Side-chain requirements of a minibinder against a gene transfer agent protein

The site on this gene transfer agent protein from Paracoccaceae posed a problem of mixed chemistry. Its strands and neighbouring loops placed nonpolar side chains among charged and polar ones, so a binder had to cover the former while leaving the latter with water or a hydrogen-bonding partner. All structures and effects described here came from a prediction model, and real binding may differ.

The target sequence was: MQTEFRALLTGSAEVTALVPAARINWKEHPQDAPFPAIILHLIGNAPGLTQQGPTSLWSGRVQVDCLALDYATAAQIGAAVTRLLNGYRGGGFRGVFLASTRDDQDTGASDRPFLISTDFMTHWRET

The starting minibinder, of 63 residues, was: SYYSDRRFRRYQRVIRRLERILARLRRDPRYAGYSNRQLRRILRRYAGDLRYEADHYLDALLD

Computed backbone of the complex, before any changes:
Amino acid sequence: MQTEFRALLTGSAEVTALVPAARINWKEHPQDAPFPAIILHLIGNAPGLTQQGPTSLWSGRVQVDCLALDYATAAQIGAAVTRLLNGYRGGGFRGVFLASTRDDQDTGASDRPFLISTDFMTHWRET
Amino acid sequence: SYYSDRRFRRYQRVIRRLERILARLRRDPRYAGYSNRQLRRILRRYAGDLRYEADHYLDALLD
């Protein structure tokens, strides 16, 4: 699931025009890494109790953090990510949908980047 | 985040409930002729306050 989820973002011309593919990563933004960036967090992913097809349907939640040095850029990236992912079906994804969006600023980082944090629920089946 | 974790756990509980009910309906002869659309309609009643999330899950599961 995680590899294919990242590939949706890195394969999008709209997203990669705003955030180069090398700046779209799981887990954390390195302290000296450049902005803008996208950081992906797996909140969880669990298989179904009963198999309703040839493989289990996995239901998960991914937090997508859109980081930039100004708020307008962070919001623009968040909008592009949402346009790409909300309602997506393809490959192993039986559905991806927007669950929540929130804004913040990482005052703990030296650059104090703005952050748009968007959660997506995922329904994924191995193809 | 703590918020995202709590929302995910709550949602997982609803998914598990819907799965158990679907398994029961599929074994029951009274529902043997029901379409996936009819099964989705029945299952939506058990979503509680997570109807939006349950609709997406049921579409992914039964579509």

The binder met the site through its N-terminal loop, its first and third helices and its C-terminus. Each variant carried substitutions in the binder and was compared with its parent, the best design up to that point.

The first variant placed glutamate at Arg20 and phenylalanine at Leu61, and the predicted effect was to weaken binding greatly. Arg20, in the first helix, had only grazed the target's Leu49, whereas Leu61, in the third, had rested against the target's Gln52 and Leu57. The variant could not be docked reliably, so the charge reversal and the bulkier ring both remained possible causes.

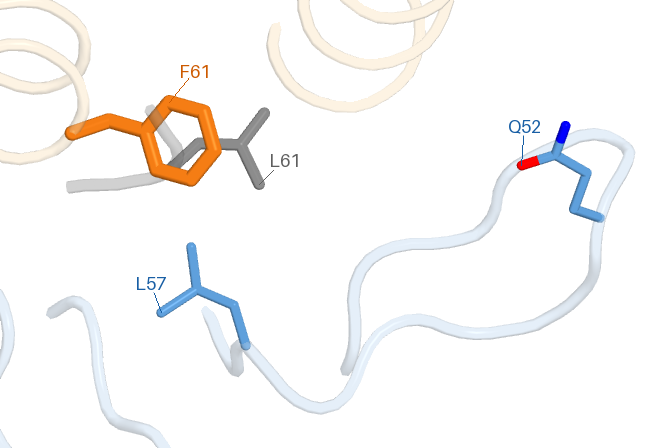
Phenylalanine in place of Leu61 near the target's Gln52 and Leu57, with the old side chain gray, the new one orange and target residues blue. In every panel, a dashed line is a polar contact in that particular model; the text follows the consensus of the predictions, so the two can differ.

Given phenylalanine in place of Tyr3, aspartate in place of Glu19 and arginine in place of Asp59, the next variant was expected to fall far short of the parent. Glu19, in the first helix, had lain against the target's Gly48 and Leu49 and hydrogen-bonded to the Leu49 backbone. Tyr3, in the N-terminal loop, and Asp59, in the third helix, had been peripheral. No dependable complex emerged to separate their effects.

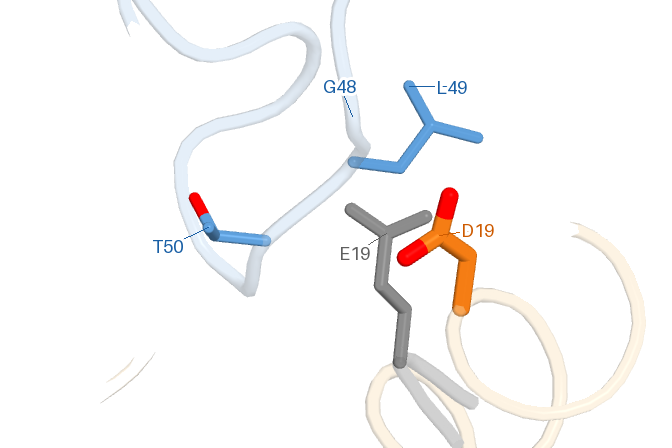
Aspartate in place of Glu19 near the target's Gly48, Leu49 and Thr50.

Incorporating asparagine in place of Ser4 and methionine in place of Arg16 was predicted to reduce affinity sharply. Ser4, in the N-terminal loop, had touched the target's Ile43 and hydrogen-bonded to its Asp119, while Arg16, in the first helix, had leaned on its Leu49. An amide might not reproduce the geometry of a short hydroxyl, although the variant's position was too uncertain to show this.

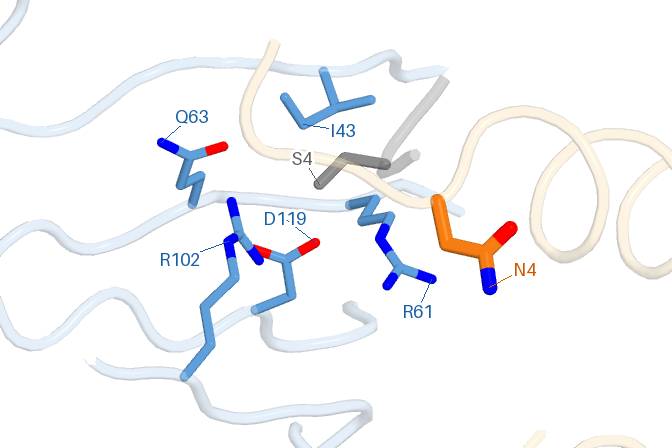
Asparagine in place of Ser4 near the target's Ile43, Arg102 and Asp119.

After tyrosine replaced Arg7 and glutamine replaced Glu19, modelled binding deteriorated markedly, leaving no credible arrangement. Arg7, in the first helix, had merely brushed the target's Arg61. Glutamine kept the length of Glu19 but not its charge, and may have been a poorer partner for the backbone of the target's Leu49; the new aromatic ring could also have been responsible.

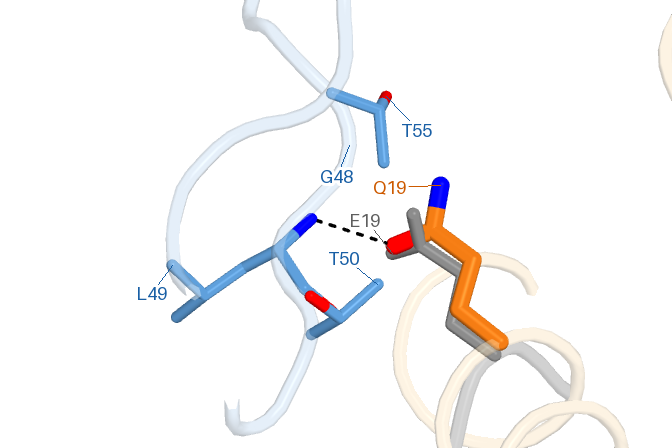
Glutamine in place of Glu19 near the target's Gly48, Leu49 and Thr50.

With proline in place of Ser4, threonine in place of Asp5 and leucine in place of Ile15, predicted binding was much reduced. Asp5 and Ile15, in the first helix, had made only glancing contacts. Proline restricts the backbone and lacks the hydroxyl that had reached the target's Asp119, a plausible explanation that went unconfirmed without a reliable structure.

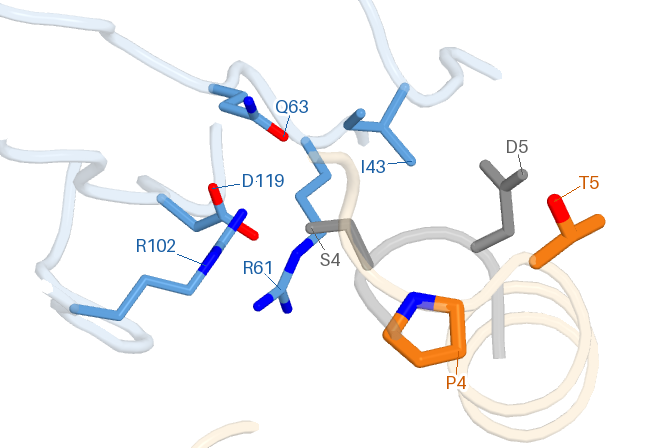
Proline in place of Ser4 and threonine in place of Asp5 near the target's Ile43 and Asp119.

Methionine in place of Arg26, together with isoleucine in place of Leu61, was computed to weaken binding. Arg26, in the first helix, had hydrogen-bonded to the target's Gln52, but methionine held no lasting contact. Isoleucine, which branches closer to the backbone than leucine, scarcely reached the target's Gln52 and Leu57, and the binder's Tyr57 also left that leucine. This edge of the interface appeared to loosen despite small gains elsewhere.

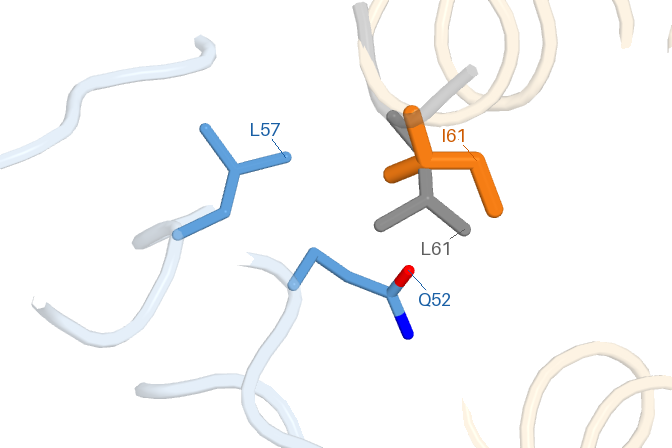
Isoleucine in place of Leu61 near the target's Gln52 and Leu57.

Given glutamine in place of Phe8 and tryptophan in place of Asp63, the variant was expected to bind far less well than the parent. Phe8, in the first helix, had covered the target's Ile43, Gly44, Gly60 and Arg61, and the C-terminal Asp63 had formed a salt bridge with its Arg89. Both the broad ring and the acidic side chain were removed, and no convincing complex remained.

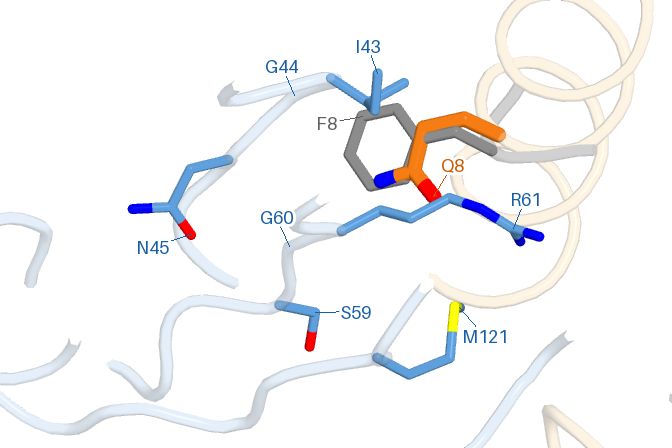
Glutamine in place of Phe8 near the target's Ile43, Gly44, Gly60 and Arg61.

Incorporating leucine at Phe8, valine at Glu19 and lysine at Arg20 was predicted to lower affinity greatly. Lysine conserved the charge at a marginal position. Leucine, however, lacked the flat face of Phe8, and valine offered no side-chain hydrogen bond to the backbone of the target's Leu49. Either loss might explain why the binder found no well-defined position.

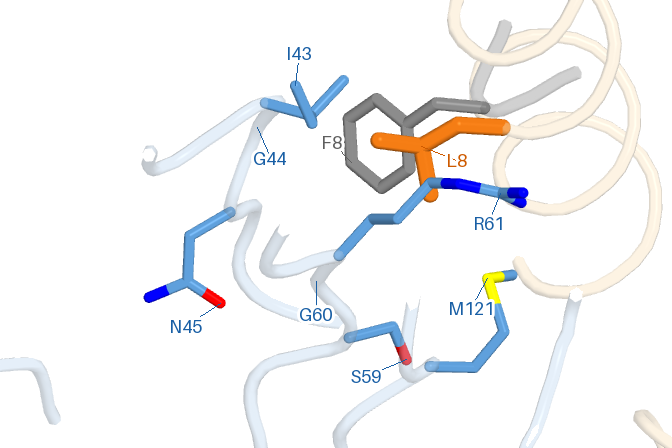
Leucine in place of Phe8 near the target's Ile43, Gly44, Gly60 and Arg61.

After aspartate replaced Glu19 and arginine replaced Asp59, modelled binding improved. The shorter Asp19 gave up the target's Gly48 but kept both the packing and the backbone hydrogen bond at Leu49, and added a hydrogen bond with Thr50 involving the backbone. Arg59 only skirted the target's Arg89 and Arg94. Elsewhere, Ser4 gained a hydrogen bond to the target's Arg102, while Tyr52 lost one to the target's Leu98 backbone and Asp63 lost its salt bridge.

This variant became the parent. Closer engagement of the target's loop may have helped, although the two substitutions were not separated. The same pair had fared badly alongside phenylalanine in place of Tyr3, which implicated that substitution in the earlier setting.

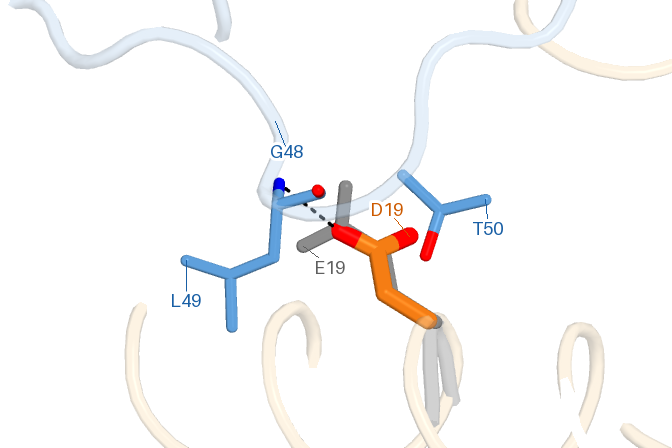
Aspartate in place of Glu19 near the target's Gly48, Leu49 and Thr50.

With tryptophan in place of both Phe8 and Arg16, and histidine in place of Ala60, predicted binding fell steeply. Ala60, in the third helix, had sat against the target's Arg94 and His123, with a backbone hydrogen bond to Arg94. Each substitution put a bulky ring at an existing contact, so crowding was a reasonable inference, but no trustworthy structure located a clash.

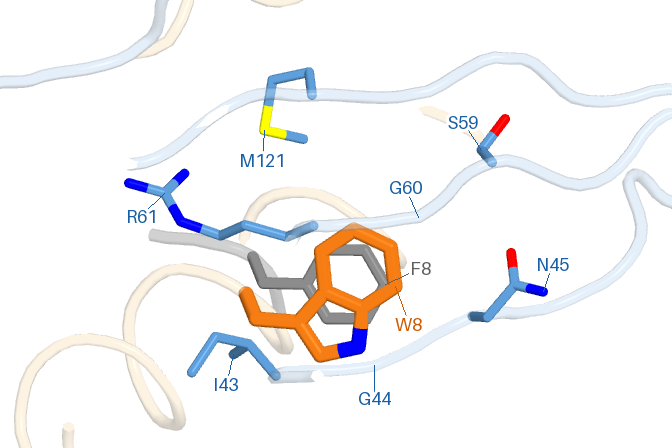
Tryptophan in place of Phe8 near the target's Ile43, Gly44, Gly60 and Arg61.

The computed effect of alanine in place of Asp5 and phenylalanine in place of Leu61 was to weaken binding greatly. Alanine, like aspartate, hardly met the target's Ile43. Phe61 kept the target's Leu57 but exchanged Gln52 for Thr50. The Asp63 salt bridge returned, yet hydrogen bonds from the binder's Ser4, Gln12 and Arg26 were lost, suggesting that the larger ring may have unsettled how the helices sat.

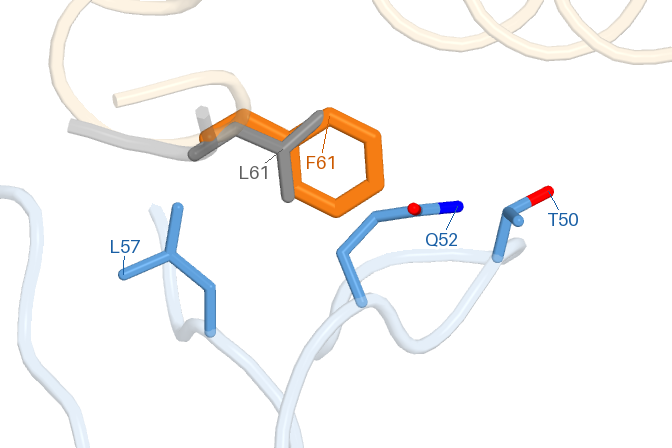
Phenylalanine in place of Leu61 near the target's Thr50, Gln52 and Leu57.

Given tyrosine in place of Ser4 and glutamate in place of Asp19, the variant was expected to trail the parent by a wide margin. Tyr4 lay against the target's Arg102 and kept the hydrogen bond to it, but abandoned Ile43 and Asp119. Glu19 resumed its original contacts, without the bond to the target's Thr50. Phe8 also left the target's Ile43, so the damage could have arisen at either position.

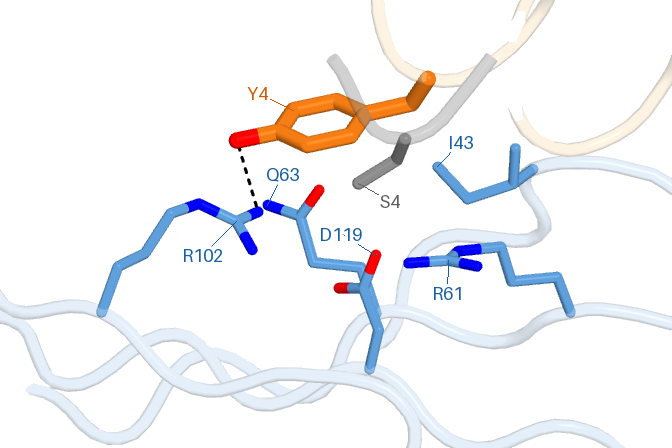
Tyrosine in place of Ser4 near the target's Ile43, Arg102 and Asp119.

Incorporating threonine in place of Ser4, again with glutamate in place of Asp19, was predicted to reduce affinity severely. Threonine still touched the target's Ile43 but, despite its hydroxyl, bonded to neither Arg102 nor Asp119. Its extra methyl group may have disturbed a fit that suited serine. Because Glu19 again forfeited the bond to the target's Thr50, the serine's contribution was not isolated.

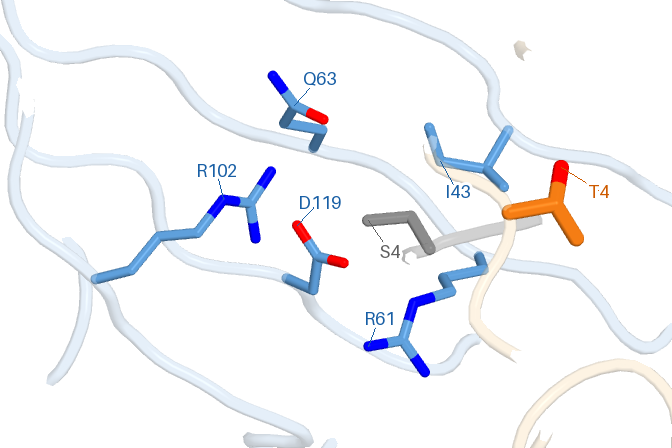
Threonine in place of Ser4 near the target's Ile43, Arg102 and Asp119.

After methionine replaced Leu50 and asparagine replaced Tyr52, modelled binding improved, and both were carried forward. Neither position, one in a loop and the other in the third helix, held a persistent contact with the target in parent or variant. The binder's Arg7 now packed against the target's Arg61, but the contacts did not otherwise explain the gain.

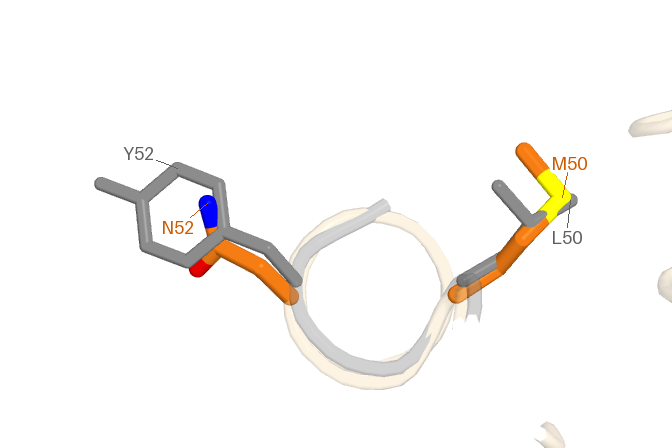
Methionine in place of Leu50 and asparagine in place of Tyr52, with no target residue close enough to draw.

With phenylalanine in place of Tyr3, aspartate in place of Arg7 and glutamate in place of Gln12, predicted binding increased, and this variant became the parent. The binder shifted on the target. Whereas Tyr3 had grazed the target's Arg61 and Ser100, Phe3 settled against its Phe97 and Ala99 and formed a main-chain hydrogen bond with Ala99. Asp7 and Glu12, in the first helix, gave up their predecessors' contacts with the target's Arg61 and Ser59 backbone. Tyr2 gained the target's Leu98 and Thr101, Phe8 reached its Ala99, and Ser4 left its Ile43.

A ring without a hydroxyl plausibly suited this nonpolar patch. Since Phe3 had been unfavourable earlier, however, any benefit presumably depended on the other substitutions and the new orientation.

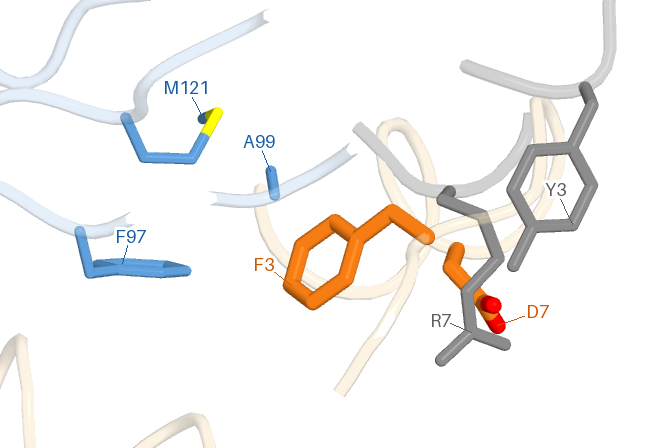
Phenylalanine in place of Tyr3 and aspartate in place of Arg7 near the target's Phe97, Ala99 and Met121, with the old binder laid onto the new pose.

Leucine in place of Phe8, proline in place of Asp19 and aspartate in place of Tyr57 were together computed to weaken binding drastically, with no secure placement. Phe8 had by then spanned the target's Arg61, Ala99, Ser100, Asp119 and Met121, and Tyr57, in the third helix, had covered its Leu57 and His123. Asp19 had become peripheral, but proline there could have distorted the helix, compounding the loss of both rings.

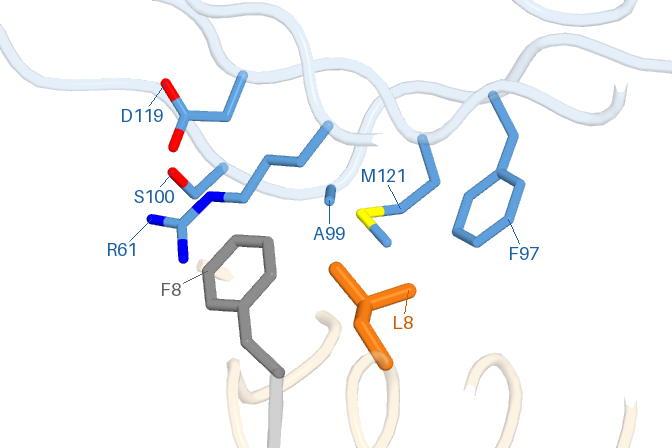
Leucine in place of Phe8 near the target's Arg61, Ala99, Asp119 and Met121, with the variant laid onto the parent's pose.

Given asparagine in place of His56 and phenylalanine in place of Leu61, the variant was expected to fall well below the parent. His56, in the third helix, had packed against the target's Phe97, and Leu61 against its Leu57. Asparagine offered less surface to Phe97, and Phe61 once more accompanied a large decline, but the uncertain complex left the cause open.

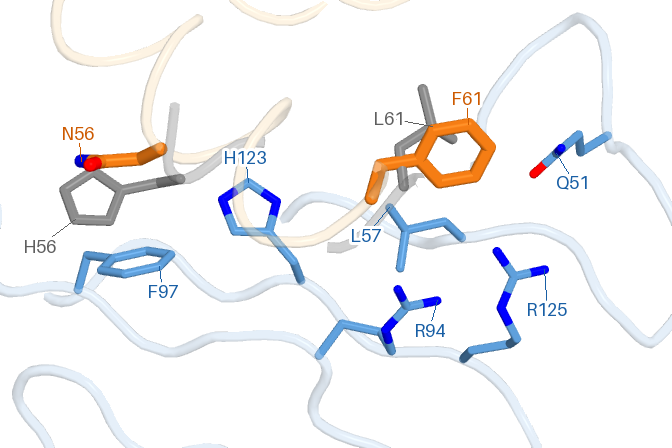
Asparagine in place of His56 and phenylalanine in place of Leu61 near the target's Leu57, Phe97 and His123.

The best design overall carried Phe3, Asp7, Glu12, Asp19, Met50, Asn52 and Arg59. It had a confidently modelled interface and was predicted to bind far better than the starting design.

Its sequence was: SYFSDRDFRRYERVIRRLDRILARLRRDPRYAGYSNRQLRRILRRYAGDMRNEADHYLRALLD

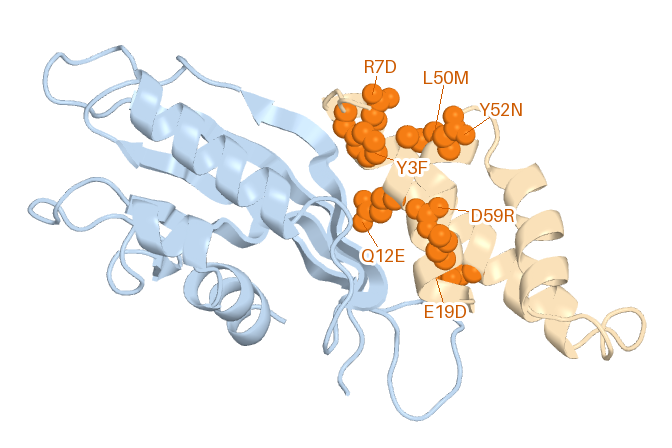
The whole final complex, with the target pale blue, the binder pale orange and side chains that differ from the start as orange spheres.

The predictions favoured a binder that laid rings across the target's strands. Tyr2 covered the target's Leu98 and Thr101, Phe3 its Phe97 and Ala99, and Phe8 the surface from Arg61 to Met121. Tyr11 packed on the target's Phe97, Met121 and His123 and hydrogen-bonded to the last, while His56 and Tyr57 met its Phe97 and His123, respectively. At the margins, the favoured arrangement kept a small Ala60 against the target's Arg94, Leu61 against its Leu57 and Arg16 along its Leu49, with backbone hydrogen bonds to its Arg94 and Ala99. Aspartate at binder position 19 and serine at position 4 were preferred before the shift, although neither was a principal contact afterwards.

The predictions argued against replacing Phe8 with a smaller or larger residue, replacing Leu61 with phenylalanine or isoleucine, and changing Ser4. Each of these came with other substitutions, so the cautions rested on recurring patterns rather than isolated effects.